# A nanobody against ribosomal protein bL17

The surface covered by this nanobody was a helical patch of bL17, a protein of the bacterial large ribosomal subunit, where aliphatic side chains lay among acidic and basic ones. All structures described here were computed, and every effect on binding came from a calculation rather than an experiment.

Target sequence: MRHKVKRKKLNMQRDHRKALLRNLATSIILFENVKTTSAKAKQVRPIVERLITKAKTKDTVTAIRQIERVVFDDKAGKKLIEVLKDRYKDRPGGYTRIIKLGHRAGDAAEMVQIQLV

Starting nanobody: QVQLVESGGGLVQAGGSLRLSCAVSGRTSSLRTVGWFRQAPGKEREFVAGIVLSVGLTYVADSAKGRFTISRDNAKNSVYLQMDSLKPEDTALYYCAAALRLRGRLDLEEEDVDYWGQGTQVTVSS

Structure prediction before any mutation:
Amino acid sequence: MRHKVKRKKLNMQRDHRKALLRNLATSIILFENVKTTSAKAKQVRPIVERLITKAKTKDTVTAIRQIERVVFDDKAGKKLIEVLKDRYKDRPGGYTRIIKLGHRAGDAAEMVQIQLV
Amino acid sequence: QVQLVESGGGLVQAGGSLRLSCAVSGRTSSLRTVGWFRQAPGKEREFVAGIVLSVGLTYVADSAKGRFTISRDNAKNSVYLQMDSLKPEDTALYYCAAALRLRGRLDLEEEDVDYWGQGTQVTVSS
Repeated sequence: MRHKVKRKKLNMQRDHRKALLRNLATSIILFENVKTTSAKAKQVRPIVERLITKAKTKDTVTAIRQIERVVFDDKAGKKLIEVLKDRYKDRPGGYTRIIKLGHRAGDAAEMVQIQLV
Repeated sequence: QVQLVESGGGLVQAGGSLRLSCAVSGRTSSLRTVGWFRQAPGKEREFVAGIVLSVGLTYVADSAKGRFTISRDNAKNSVYLQMDSLKPEDTALYYCAAALRLRGRLDLEEEDVDYWGQGTQVTVSS
């Protein structure tokens, strides 16, 4: 039972991290400017960039199916398809910017802002 | 497993407005689309408007475009059809409809509907 419990705990940690990145991606879509650690910003950046690319390049129904796997907030999904698709229609990539903010007290984690351009 | 209850129908003069409500209950997490159909006397039932629940996207049929708006309230599990600038040809029995699958189009066909309401009458007098 100990080995089985340890393996289940590791799976829950991976699932928790996936959920944190999905929530962060959702926040970036909705609020367009989010403060986070540099490590999390680097991990979420490709997720946000791919979501915008899917909204731009797929037919509407296919885009809906692919976006809803990552974004569970209907307002964020709607914004991707109705607003961000058009905003970036002439931009081939690079929809986000990371701005360094310095280090957080305590654990000295590097803090950044990640923004939609 | 899903129940749809319409309300808000009635008699209104041309140029007037009505708001239809569809209360959605039961196992609502399986639904992909909620929308409205209507059936005028002597005509086939036709799609009016729909909303894709996961992303909030809406589609309104050409005959109602610019006059009708579909929306939803997640807290009340309700979908609304705001009907403005009503015309006598909008007179019909209006049905709430729900589908379990998202097809290749945003409008619904009658064959794709999994659940129907009982309908609410809208009558527009000249």

Residues are numbered sequentially along each chain, not by an antibody scheme. In the starting model, the binder's CDR2 lay against target Ile64, Glu68, Gly77, Lys78, Ile81 and Glu82, while CDR3 met Thr60, Val61, Ile64 and Arg65. Binder Arg32 in CDR1 and Arg72 in the framework formed salt bridges with target Glu68 and Asp74, respectively.

Each candidate carried one change and was compared with the template, meaning the best design up to that point. Changes always refer to the binder.

## 1. S54N

Ser54, in CDR2, rested against target Glu68 and hydrogen-bonded to it. The S54N substitution reduced predicted affinity for the target. No reliable binding pose emerged, so the new contacts were unknown. Asparagine can also donate hydrogen bonds, but its larger side chain may not have fitted where the serine did.

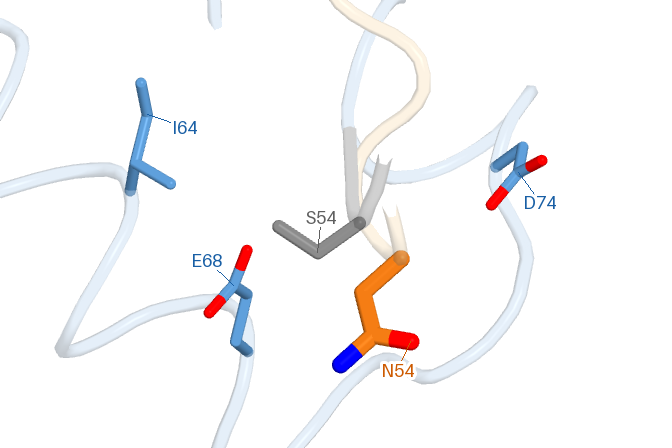
S54N near target Ile64, Glu68 and Asp74, with the old side chain in gray, the new one in orange and target residues in blue. Dashes in these pictures mark polar contacts in a single prediction; a bond that most other predictions lack is treated as absent in the text.

## 2. L57V

Leu57, further along CDR2, packed against target Ile81 and Glu82. L57V made predicted binding much stronger. The valine lay against Ile64 and Ile81, and two neighbors gained backbone hydrogen bonds: binder Gly56 to target Lys78, and binder Thr58 to target Glu82. The shorter side chain probably suited the two isoleucines and let the loop settle closer to the target. This candidate became the template.

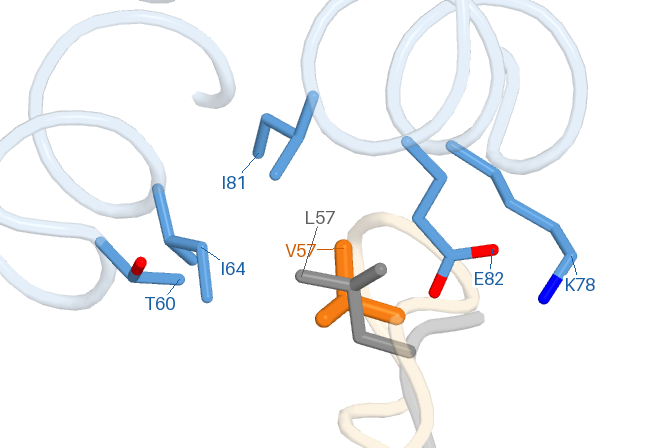
L57V with target Thr60, Ile64, Lys78, Ile81 and Glu82.

## 3. L102P

Leu102, in CDR3, covered target Val61 and Ile64 and made a backbone hydrogen bond to Arg65. The modelled interaction of the L102P variant lost a great deal of strength against the template, and the complex could not be placed with confidence. Proline lacks leucine's reach and constrains the backbone, so it may have disrupted both the hydrophobic packing and the loop's shape.

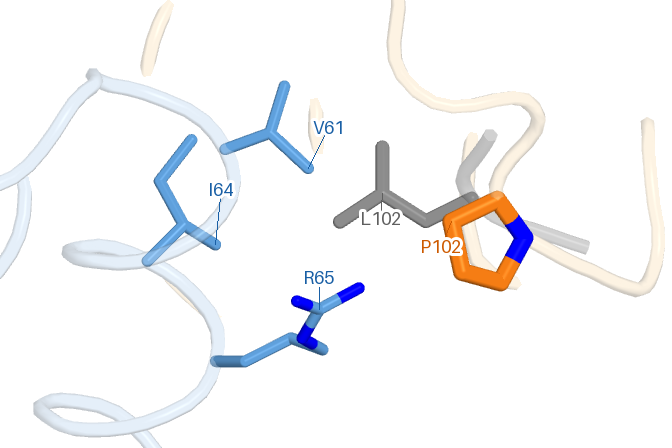
L102P beside target Val61, Ile64 and Arg65.

## 4. V52L

Val52, in CDR2, sat against target Ile64. Compared with the template, V52L was predicted to bind far more weakly, and it yielded no dependable pose. Leucine is also hydrophobic, but it is longer and branches further from the backbone. The space beside Ile64 may have been too tight for that shape.

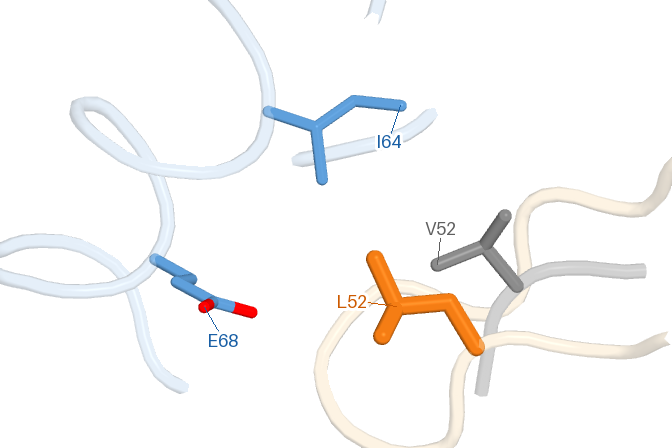
V52L with target Ile64 and Glu68.

## 5. V55S

In the template, CDR2 residue Val55 touched target Ile64, Glu68 and Gly77, and its backbone hydrogen-bonded to that of Lys78. The computed interface for V55S was much worse than the template's, and the binding mode was unresolved. Having no side chain, target Gly77 leaves room for a partner to pack closely, and a small polar serine probably filled that space less well than valine.

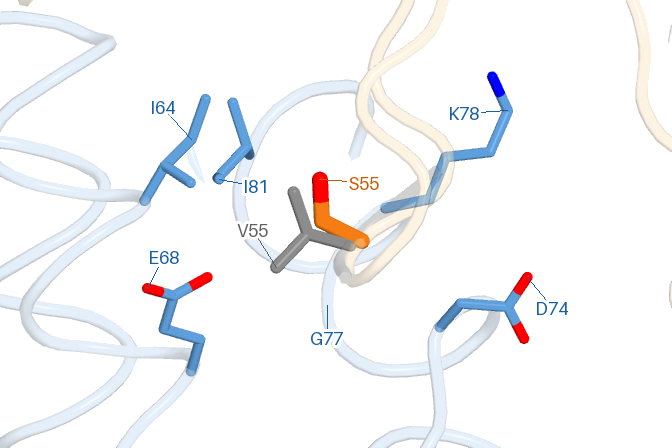
V55S laid onto the template's pose, among target Ile64, Glu68, Asp74, Gly77, Lys78 and Ile81.

## 6. R32H

Arg32, in CDR1, formed a salt bridge with target Glu68. The R32H substitution sharply reduced predicted affinity, leaving no trustworthy model of the complex. Histidine is shorter than arginine and mostly uncharged at neutral pH, so it was unlikely to maintain the ion pair.

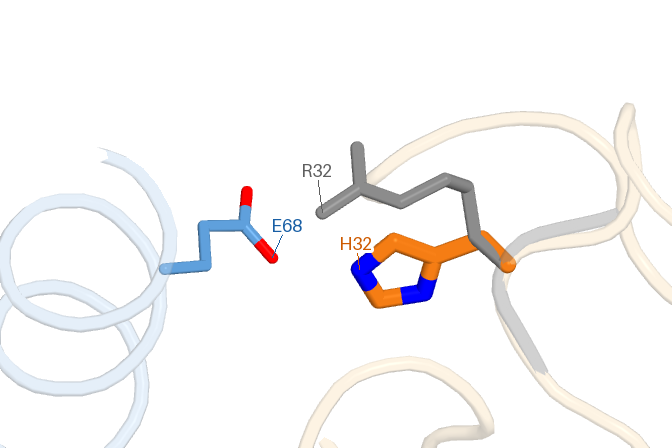
R32H superimposed on the template's pose, with target Glu68.

## 7. G56P

Gly56, in CDR2, contacted the target through a backbone hydrogen bond to Lys78. G56P made predicted binding weaker. Proline kept that bond and added packing against target Asp74 and Lys78, but neighboring binder Val55 lost its backbone-to-backbone bond with Lys78. The rigid ring probably shifted the loop, at a cost that the extra packing did not repay.

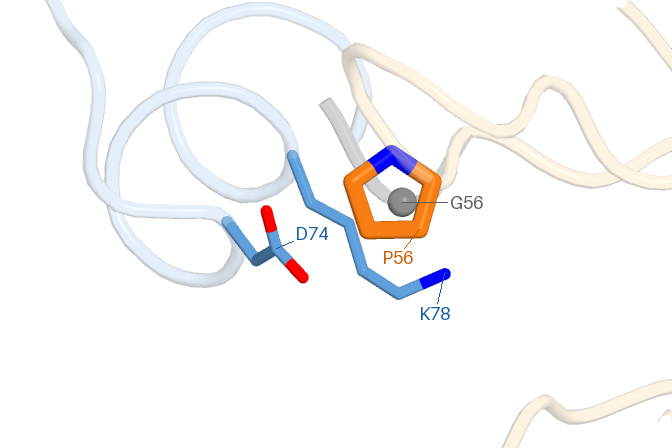
G56P next to target Asp74 and Lys78.

## 8. G104Y

Gly104, in CDR3, only grazed target Val61. The G104Y variant was predicted to interact far less strongly than the template, and no convincing pose was found. The glycine's marginal contact did little to explain this. A bulky ring may have had no room there, or the loop may have needed glycine's flexibility.

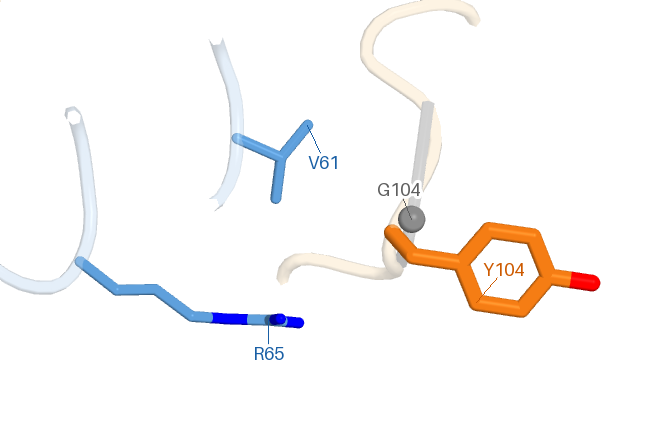
G104Y overlaid on the template's pose, near target Val61 and Arg65.

## 9. G56E

This change put an acidic side chain on Gly56, whose backbone was hydrogen-bonded to target Lys78. Against the template, G56E came out much weaker in predicted binding, with no well-defined pose. Glutamate could in principle pair with Lys78, but it would also bring bulk and negative charge near target Asp74, either of which may have been unfavorable.

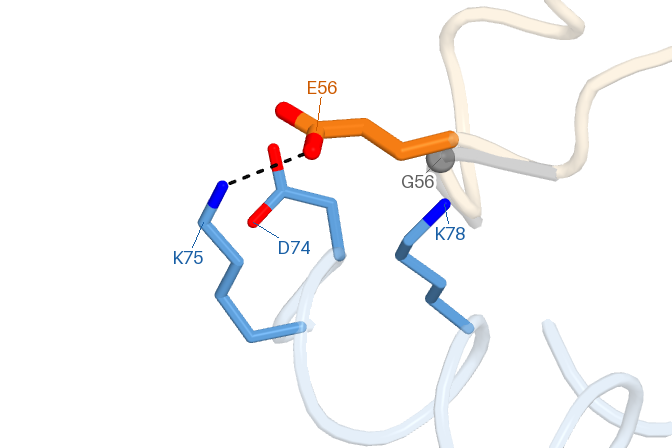
G56E with target Asp74, Lys75 and Lys78.

## 10. G56S

Here serine replaced Gly56, the CDR2 residue with a backbone bond to target Lys78. The computed interface for G56S was far better than the template's. The serine preserved that bond, packed against target Asp74 and formed a hydrogen bond with it. A small, neutral hydroxyl side chain apparently could engage the carboxylate without crowding the loop. This candidate, carrying L57V+G56S, became the template.

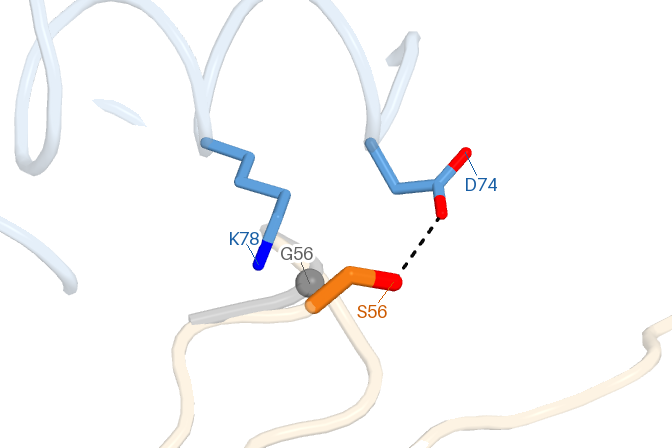
G56S alongside target Asp74 and Lys78.

## 11. S54A

Ser54 still packed against target Glu68 and hydrogen-bonded to it in the new template. The S54A substitution lowered predicted affinity. Alanine retained the packing but not the hydrogen bond. Since the two residues differ only by a hydroxyl, the comparison suggested that this polar contact contributed to the interface.

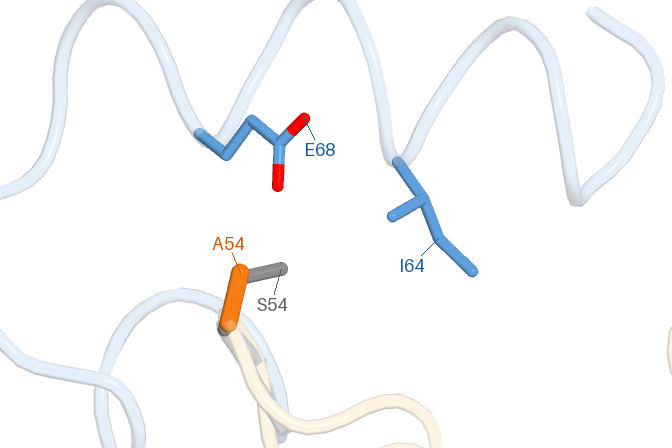
S54A with target Ile64 and Glu68.

## 12. R32T

Threonine replaced Arg32, the CDR1 partner in the salt bridge with target Glu68. R32T made modelled binding weaker. Thr32 had no persistent contact with the target, probably because it was too short to reach Glu68 and had no charge to attract it. The penalty was milder than for histidine, though the two were judged against different templates.

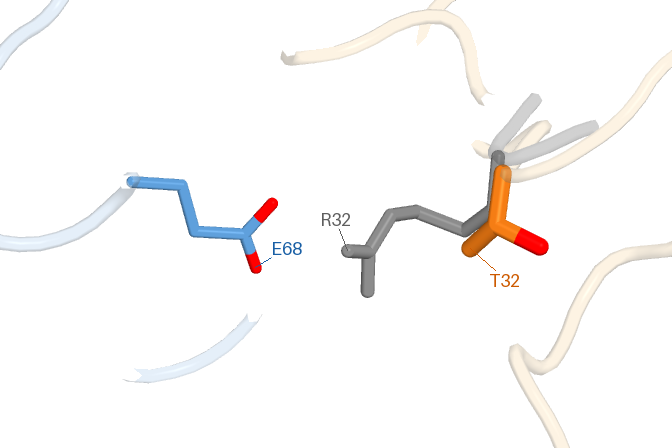
R32T and target Glu68.

## 13. S54V

This candidate exchanged Ser54, with its packing and hydrogen bond to target Glu68, for valine. The predicted interaction of the S54V variant fell far below the template's strength. Like alanine, valine touched Glu68 without hydrogen-bonding to it. Its larger penalty suggested an added cost from pressing a branched, nonpolar group against the acidic residue.

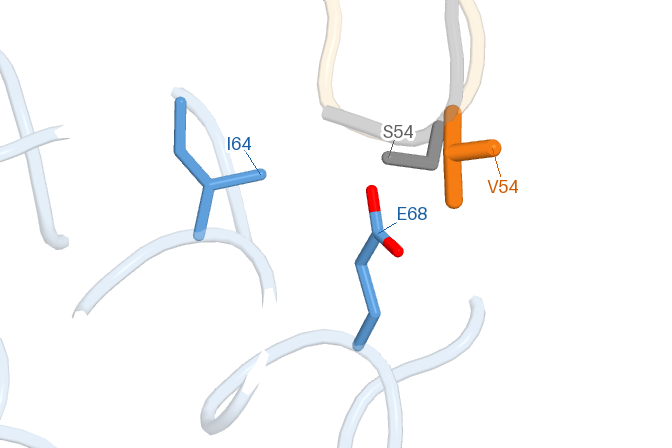
S54V beside target Ile64 and Glu68.

## 14. S56K

Ser56 packed against and hydrogen-bonded to target Asp74, while its backbone bonded to Lys78. Set against the template, S56K was much weaker in predicted binding. Yet the lysine kept the backbone bond, lay against Asp74 and formed a salt bridge with it, so the contacts alone did not explain the loss. A long, flexible cation may have been costly to confine there, especially near target Lys78 and with binder Arg72 already serving as a partner for Asp74.

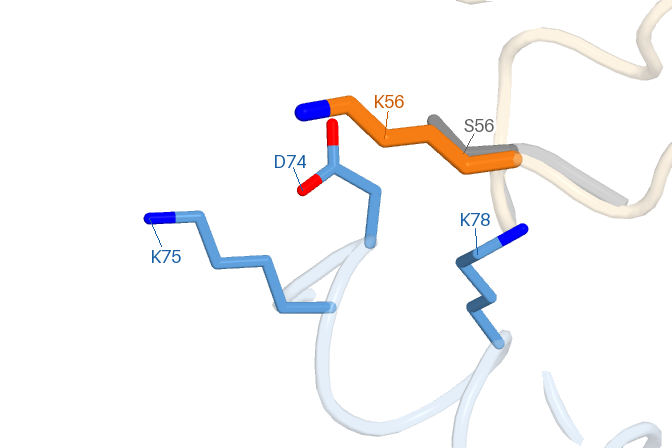
S56K among target Asp74, Lys75 and Lys78.

## 15. R32E

This change reversed the charge of Arg32, which was paired with target Glu68. The computed interface for R32E was far poorer than the template's, and no pose could be assigned reliably. The likely cause was that an attraction to Glu68 had become a repulsion. Together with histidine and threonine, this pointed to a need for a long, positive side chain.

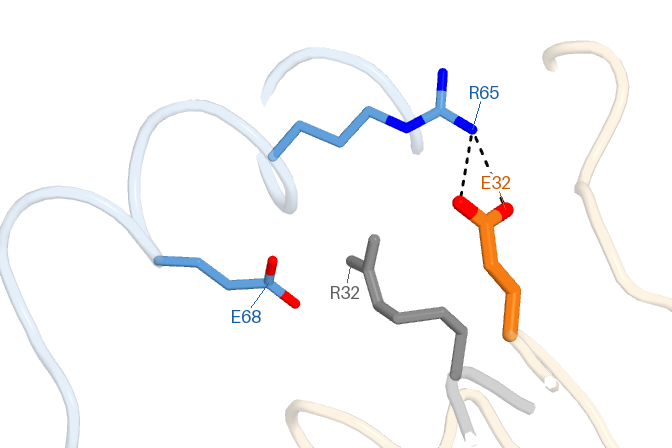
R32E with target Arg65 and Glu68.

## 16. L102E

Leu102 in CDR3 lay on target Val61 and Ile64, with a backbone bond to Arg65. The L102E substitution greatly reduced predicted affinity, and the binder's placement became uncertain. Although Arg65 offered a possible counter-charge, a carboxylate is a poor match for two aliphatic side chains. As with proline, losing the leucine's hydrophobic cover was a plausible cause.

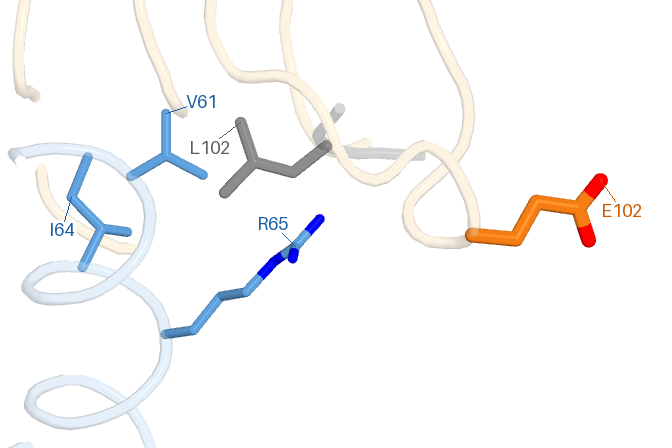
L102E placed on the template's pose, with target Val61, Ile64 and Arg65.

## 17. S56D

Aspartate replaced Ser56, whose side chain engaged target Asp74 and whose backbone bonded to Lys78. S56D made predicted binding much weaker. The aspartate kept the backbone bond, packed on Lys78 and formed a salt bridge with it, but it also sat close to the like charge of Asp74. That repulsion and the loss of serine's hydrogen bond probably outweighed the new ion pair.

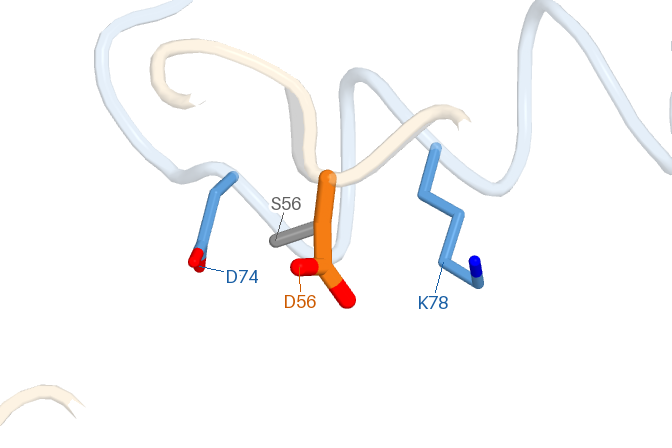
S56D with target Asp74 and Lys78.

## The final design

The best design was candidate 10, carrying L57V+G56S. It was predicted to bind far better than the starting nanobody, and its interface was modelled with confidence.

Final sequence: QVQLVESGGGLVQAGGSLRLSCAVSGRTSSLRTVGWFRQAPGKEREFVAGIVLSVSVTYVADSAKGRFTISRDNAKNSVYLQMDSLKPEDTALYYCAAALRLRGRLDLEEEDVDYWGQGTQVTVSS

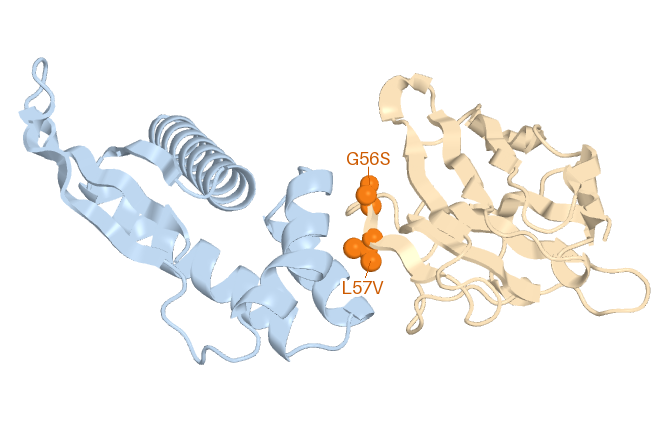
The whole final complex, with the target in pale blue, the binder in pale orange and the side chains that differ from the start as orange spheres.

## What the predictions favored on this surface

The predictions favored closely fitted aliphatic side chains around target Ile64. Binder Val52, Val55, Val57 and Leu102 all touched it, with Val55 also covering Gly77, Val57 reaching Ile81 and Leu102 meeting Val61. Size mattered alongside hydrophobicity, since valine was preferred to leucine at both 52 and 57. Serine at 55 and proline or glutamate at 102 were strongly disfavored.

The target's acidic residues were best served by arginine and serine together. Glu68 took a salt bridge from binder Arg32 and a hydrogen bond from Ser54, and every replacement tried at either position lowered predicted binding. Asp74 had a similar arrangement with binder Arg72 and Ser56. Position 56, between target Asp74 and Lys78, favored a small, neutral hydrogen-bond donor. Lysine, aspartate and glutamate all fared badly there, even where a salt bridge formed.

The favored CDR2 shape allowed backbone hydrogen bonds from binder Val55 and Ser56 to target Lys78, and from Thr58 to Glu82. Binder Arg72, Thr58 and Leu106, which packed on target Thr60 and Val61, were never varied, so their importance was untested. Overall, the predictions argued against proline at 56 or 102, extra bulk at 52, 54 or 104, negative charge facing Glu68 or Asp74, and charge of either sign at 56.